# Antibody variants against a Rieske domain-containing protein

The target is a Rieske domain-containing protein from Pseudomonadota: MSRVEAQTMAFDPPEASPGPWIDIGAAEDLPPGTMQRYESEGQRILIANIDGTPFAVDDTCTHEDASLYMGALQGDKVKCPLHGSRFCLRDGRALDEPAEIDLVCYPARFQNSRVEIVLTPRLD

The starting antibody Fv, numbered sequentially along each chain: VH: QITLKESGPTLVKPTQTLTLTCTVSGFSHTGYFDNWIRQPPGKALEWLGVIDNFDTKYYNAAFMSRLTITKDNSKNQVVLTMNNMDPVDTATYYCARLDLQIFTNRLDYWGQGTLVTVSS VL: DIQMTQSPSSLSASVGDRVTITCKASQDIGDDLAWYQQKPGKAPKLLIYDASTLQTGVPDRFSGSGYGTDFTFTISSLQPEDIATYFCQQYDVLPLTFGQGTKLEIK

All structures and outcomes here are computed predictions, and none has been confirmed by experiment.

Variant 1 pairs heavy Q101R with light V93N. Heavy Gln101 rests against target Met35 and Tyr69 and hydrogen-bonds to the Tyr69 backbone, while light Val93 contacts target Pro81, Leu82 and His83. The calculation disfavors the pair, so the starting design remains the parent. No reliable pose emerges, but a polar asparagine may suit that largely nonpolar loop poorly.

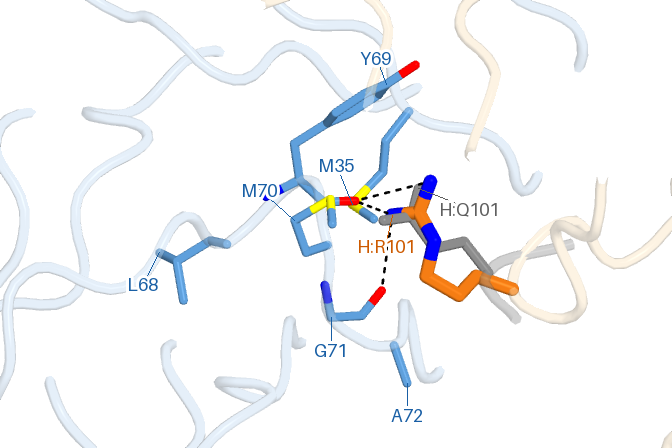
Heavy Q101R near target Met35 and Tyr69, with the old side chain gray, the new one orange and target residues blue. These views use one predicted model apiece and draw its polar contacts as dashes; the discussion ignores those that don't recur across predictions.

Variant 2 makes heavy G31S and Q101G. Gly31 grazes target Tyr69, whose backbone Gln101 holds. This variant is predicted to bind more weakly. Its placement is uncertain, though glycine at 101 would give up the glutamine's contacts and could loosen CDR-H3.

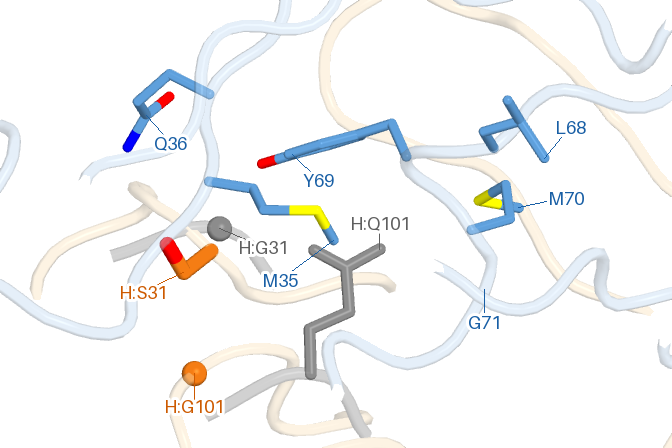
Heavy Q101G and G31S, overlaid on the parent's pose, near target Met35 and Tyr69.

Variant 3 combines heavy F54W and light L94P. Heavy Phe54 lies against target Arg37 and Tyr69, and light Leu94 touches target Pro81 and shares a backbone hydrogen bond with it. The swaps are expected to hurt badly, and the model settles on no clear pose. Proline lacks the amide hydrogen that bond probably needs, although the bulkier tryptophan could also be responsible.

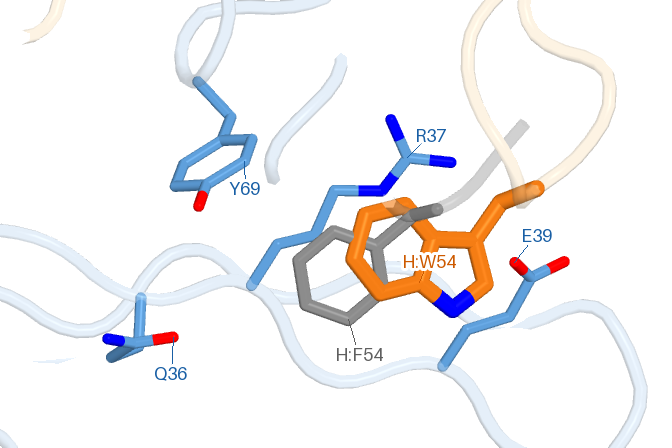
Heavy F54W beside target Arg37 and Tyr69.

Variant 4 carries heavy F33S and light D92T. Heavy Phe33 sits on target Tyr69 and Met70, and light Asp92 forms a salt bridge with target Lys79. The result is expected to be a weaker binder. There is no dependable structure, but both replacements may be too short to make up for the contacts they remove.

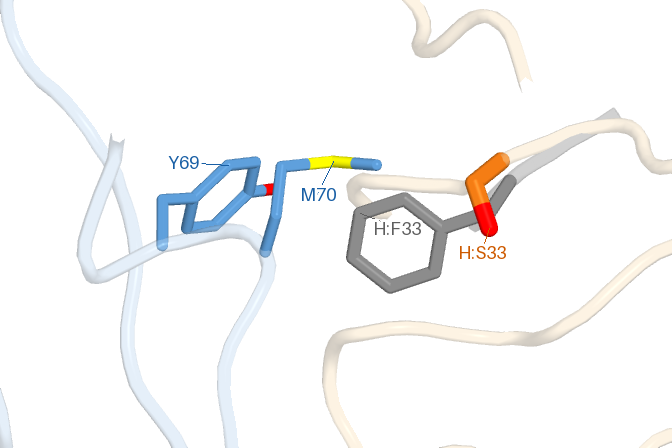
Heavy F33S beside target Tyr69 and Met70.

Variant 5 introduces heavy G31M and I102M, where the parent only brushes target Tyr69 and Gly33, respectively. The methionines are predicted to diminish binding. With such faint contacts beforehand and an unresolved pose afterward, the cause is unclear.

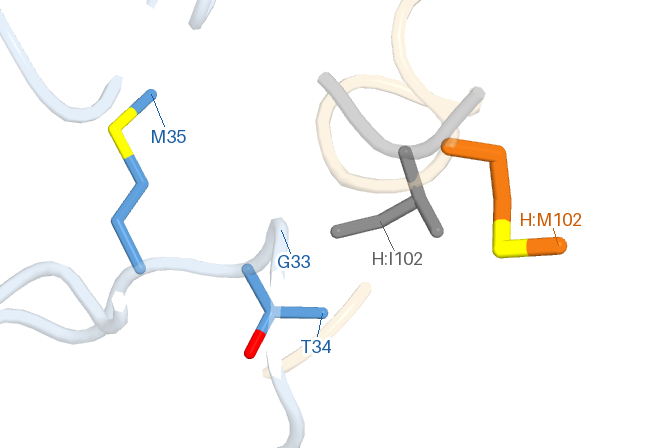
Heavy I102M near target Gly33, Thr34 and Met35.

Variant 6 tries heavy F33V and Y58F. Phe33 covers target Tyr69 and Met70, while Tyr58 meets target Ala66, Ser67 and Met70 and hydrogen-bonds to the Ser67 backbone. This combination is disfavored by the calculation, and its geometry is uncertain. Losing the tyrosine hydroxyl probably breaks that bond, and valine offers less reach at 33.

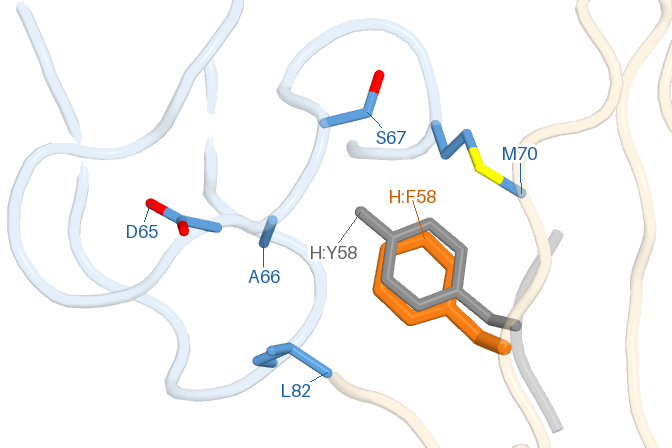
Heavy Y58F near target Ala66, Ser67 and Met70.

Variant 7 changes the same two rings around target Met70, with heavy F33P and Y58N. It is predicted to bind far more weakly and yields no trustworthy pose. Removing both rings plausibly strips away much of the packing, and proline may also distort CDR-H1.

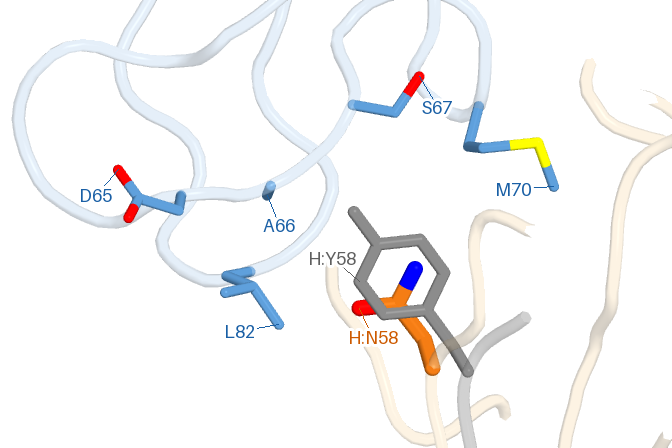
Heavy Y58N near target Ser67, Met70 and Leu82.

Variant 8 makes heavy Q101W, at the contact with target Met35 and Tyr69, and light V93Y, at the contact with target Pro81 through His83. The calculation strongly disfavors it. The complex cannot be placed reliably, but either large ring might crowd its site.

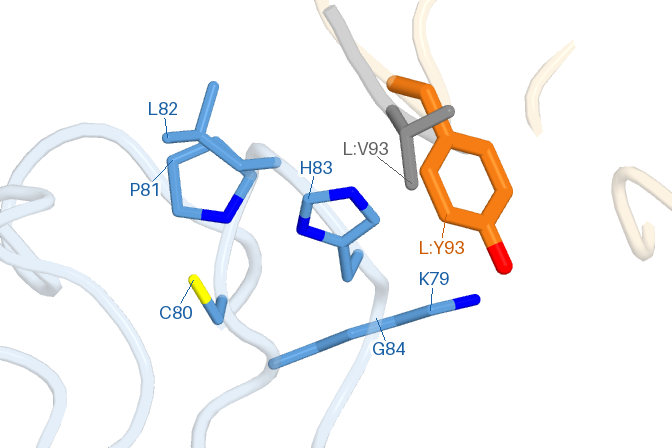
Light V93Y beside target Pro81, Leu82 and His83.

Variant 9 pairs heavy F33R with heavy I102Q. Phe33 leans on target Tyr69 and Met70, and Ile102 skims target Gly33. The swaps are predicted to boost binding greatly, and this becomes the parent. Heavy Arg33 still lies against Met70 and hydrogen-bonds to the backbone of target Tyr69, Met70 and Gly71, while Gln102 only grazes target Thr34. Elsewhere, heavy Leu100 reaches target Tyr69 and light Asp32 bonds to target Gln74, though heavy Tyr58 loses its packing against target Ala66 and Ser67. Arginine's long stem and hydrogen-donating tip seem suited to a methionine flanked by backbone carbonyls, but neither swap is tested alone.

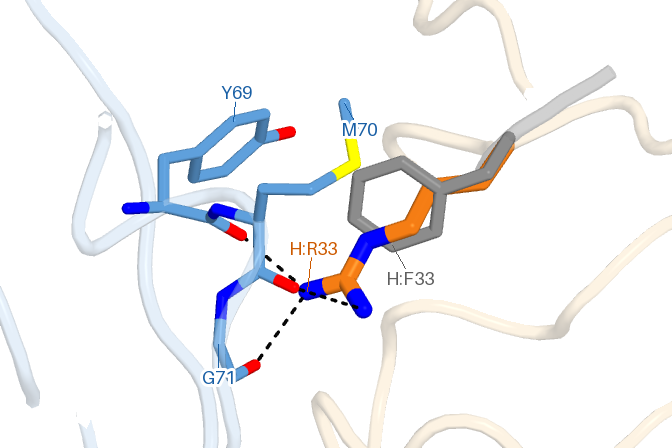
Heavy F33R beside target Tyr69, Met70 and Gly71.

Variant 10 brings heavy V50D, Y58Q, L100E and F103L. Val50 and Tyr58 flank target Met70, with Tyr58 also engaging target Ser67 and Leu82. Leu100 touches target Tyr69, and Phe103 just reaches target Leu73. This is expected to be a much weaker binder. No firm pose is available, but placing acids against nonpolar surfaces is a likely cost.

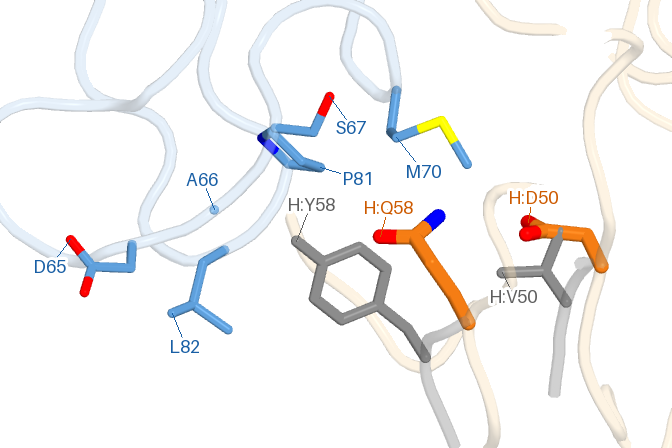
Heavy Y58Q and V50D near target Ser67, Met70 and Leu82.

Variant 11 combines heavy N53Q and light D92F. Heavy Asn53 hydrogen-bonds to target Tyr69, and light Asp92 pairs with the charge of target Lys79. The calculation favors the swaps, and both carry forward. Gln53 keeps the bond and adds packing against Tyr69. Phe92 lies along target Lys79 and Gly84, bonding to the lysine through its own backbone. Heavy Asn105 gains a bond to the target Met70 backbone, while light Asp32 loses its bond to target Gln74. The added packing may outweigh the lost salt bridge, especially as light Asp32 also offers Lys79 a countercharge.

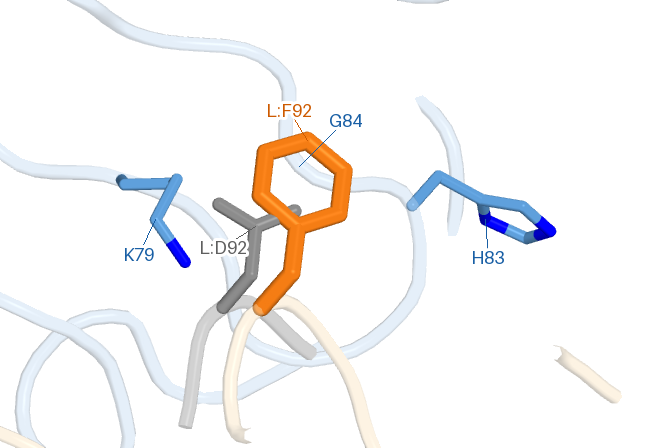
Light D92F beside target Lys79, His83 and Gly84.

Variant 12 makes heavy T30F, D52W and Q53L, plus light F92Y. Heavy Thr30 has no lasting contact, Asp52 touches target Met70, and Gln53 bonds to target Tyr69. Light Phe92 rests on target Lys79 and Gly84. Together the swaps are predicted to diminish binding sharply, leaving the pose undetermined. Leucine cannot keep the Tyr69 bond and tryptophan may crowd Met70, but the effects cannot be separated.

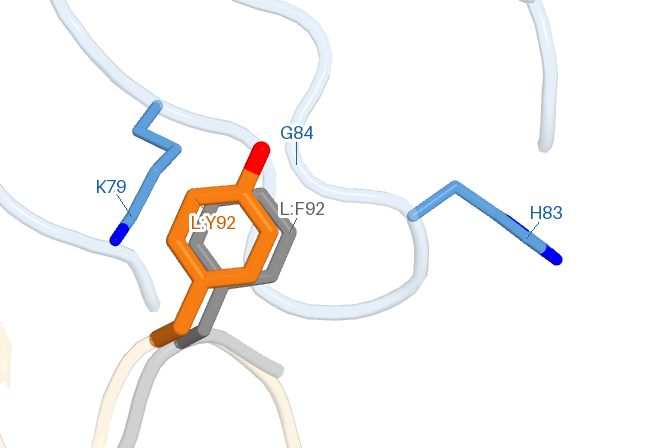
Light F92Y near target Lys79 and Gly84.

Variant 13 carries heavy G31S, Q53E, Q101R and N105Y. Gly31 brushes target Tyr69, Gln53 bonds to it, Gln101 by now has no stable contact, and Asn105 bonds to the target Met70 backbone. The variant is predicted to bind more tightly and becomes the parent. Ser31 and Glu53 both hydrogen-bond to Tyr69, and Arg101 rests on target Thr34. Tyr105 keeps the Met70 backbone bond and adds packing, while heavy Arg33 loses its own bond there. G31S and Q101R each appeared in a disfavored pair, so their value may depend on context, or their companions may have driven the outcomes.

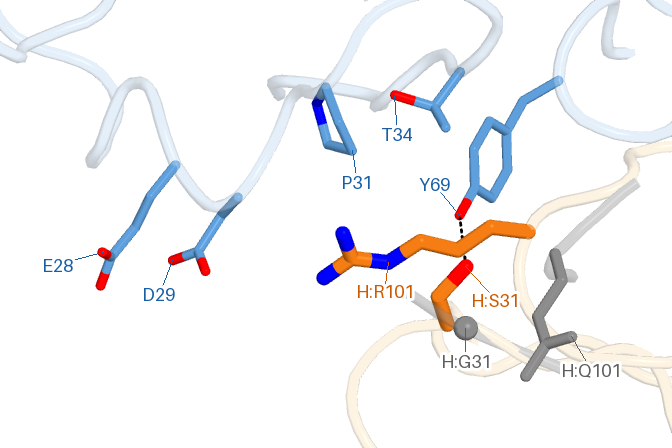
Heavy Q101R and G31S with target Thr34 and Tyr69.

Variant 14 tries heavy R33Q and E53R. Arg33 holds the backbone of target Tyr69 and Gly71 and touches Met70, while Glu53 bonds to and rests against Tyr69. These swaps are expected to hurt considerably. Gln33 retains the Tyr69 bond and Met70 contact but misses Gly71, and Arg53 leaves Tyr69 for target Gln36. A looser hold on this stretch probably explains the drop.

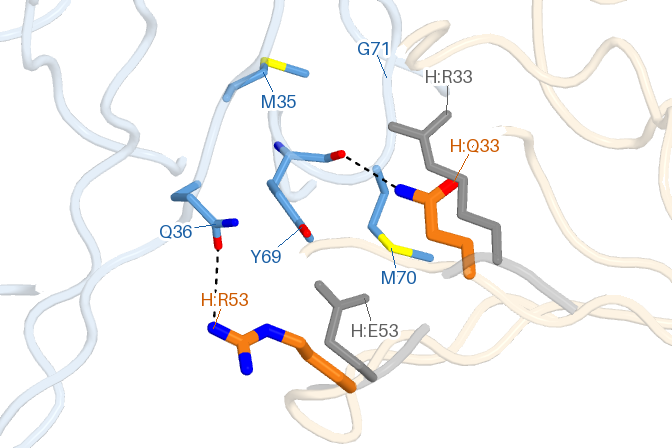
Heavy R33Q and E53R near target Gln36, Tyr69 and Gly71.

Variant 15 pairs heavy Y105F with light F92S. Heavy Tyr105 bonds to and packs against target Met70, and light Phe92 covers target Lys79 and Gly84. Much weaker binding is predicted. The pose shifts, and Phe105, lacking a hydroxyl, sits against target Met35 and Leu73. Ser92 bonds to Lys79 without the ring's packing. Among other changes, heavy Ser31 trades target Tyr69 for Gln36, and heavy Phe103 loses target Met35 and Tyr69. The missing hydroxyl, the missing ring or both may have held the antibody in register.

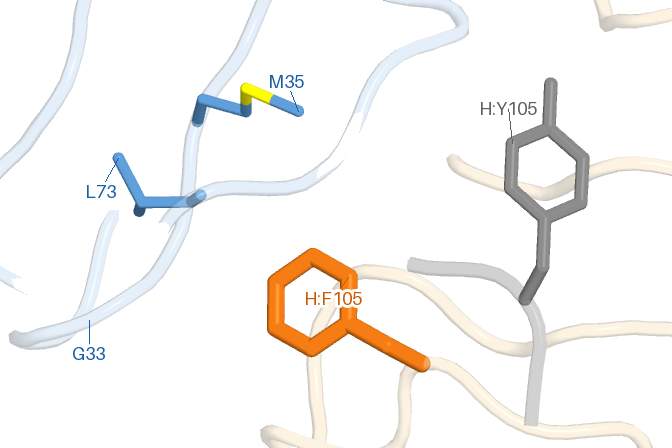
Heavy Y105F near target Met35 and Leu73, with the parent overlaid on the variant's pose.

The best design is variant 13, which the calculation strongly favors over the start and models with a confident interface. It carries heavy G31S, F33R, N53E, Q101R, I102Q and N105Y, plus light D92F: VH: QITLKESGPTLVKPTQTLTLTCTVSGFSHTSYRDNWIRQPPGKALEWLGVIDEFDTKYYNAAFMSRLTITKDNSKNQVVLTMNNMDPVDTATYYCARLDLRQFTYRLDYWGQGTLVTVSS VL: DIQMTQSPSSLSASVGDRVTITCKASQDIGDDLAWYQQKPGKAPKLLIYDASTLQTGVPDRFSGSGYGTDFTFTISSLQPEDIATYFCQQYFVLPLTFGQGTKLEIK

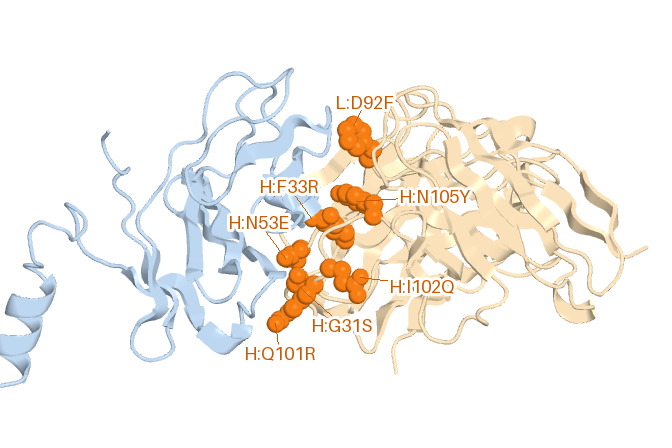
The final complex, with the target pale blue, the antibody pale orange and side chains that differ from the start as orange spheres.

The predictions favor a heavy chain that surrounds target Tyr69 and Met70 with side chains able both to pack and to hydrogen-bond. That means arginine at heavy 33 and tyrosines at 58 and 105 to reach the target backbone, with serine at 31 and glutamate or glutamine at 53 for Tyr69. Heavy Phe54 and Phe103 add aromatic packing alongside. On the light chain, the favored arrangement puts Asp32 and Phe92 at target Lys79, with compact Val93 and Leu94 against the Pro81 loop.

Because the swaps always come in groups, the warnings are tentative. The predictions argue against shorter side chains at heavy 33, removing the hydroxyl at heavy 58 or 105, acids at heavy 50 and 100, a polar or bulky residue at light 93, and proline at light 94.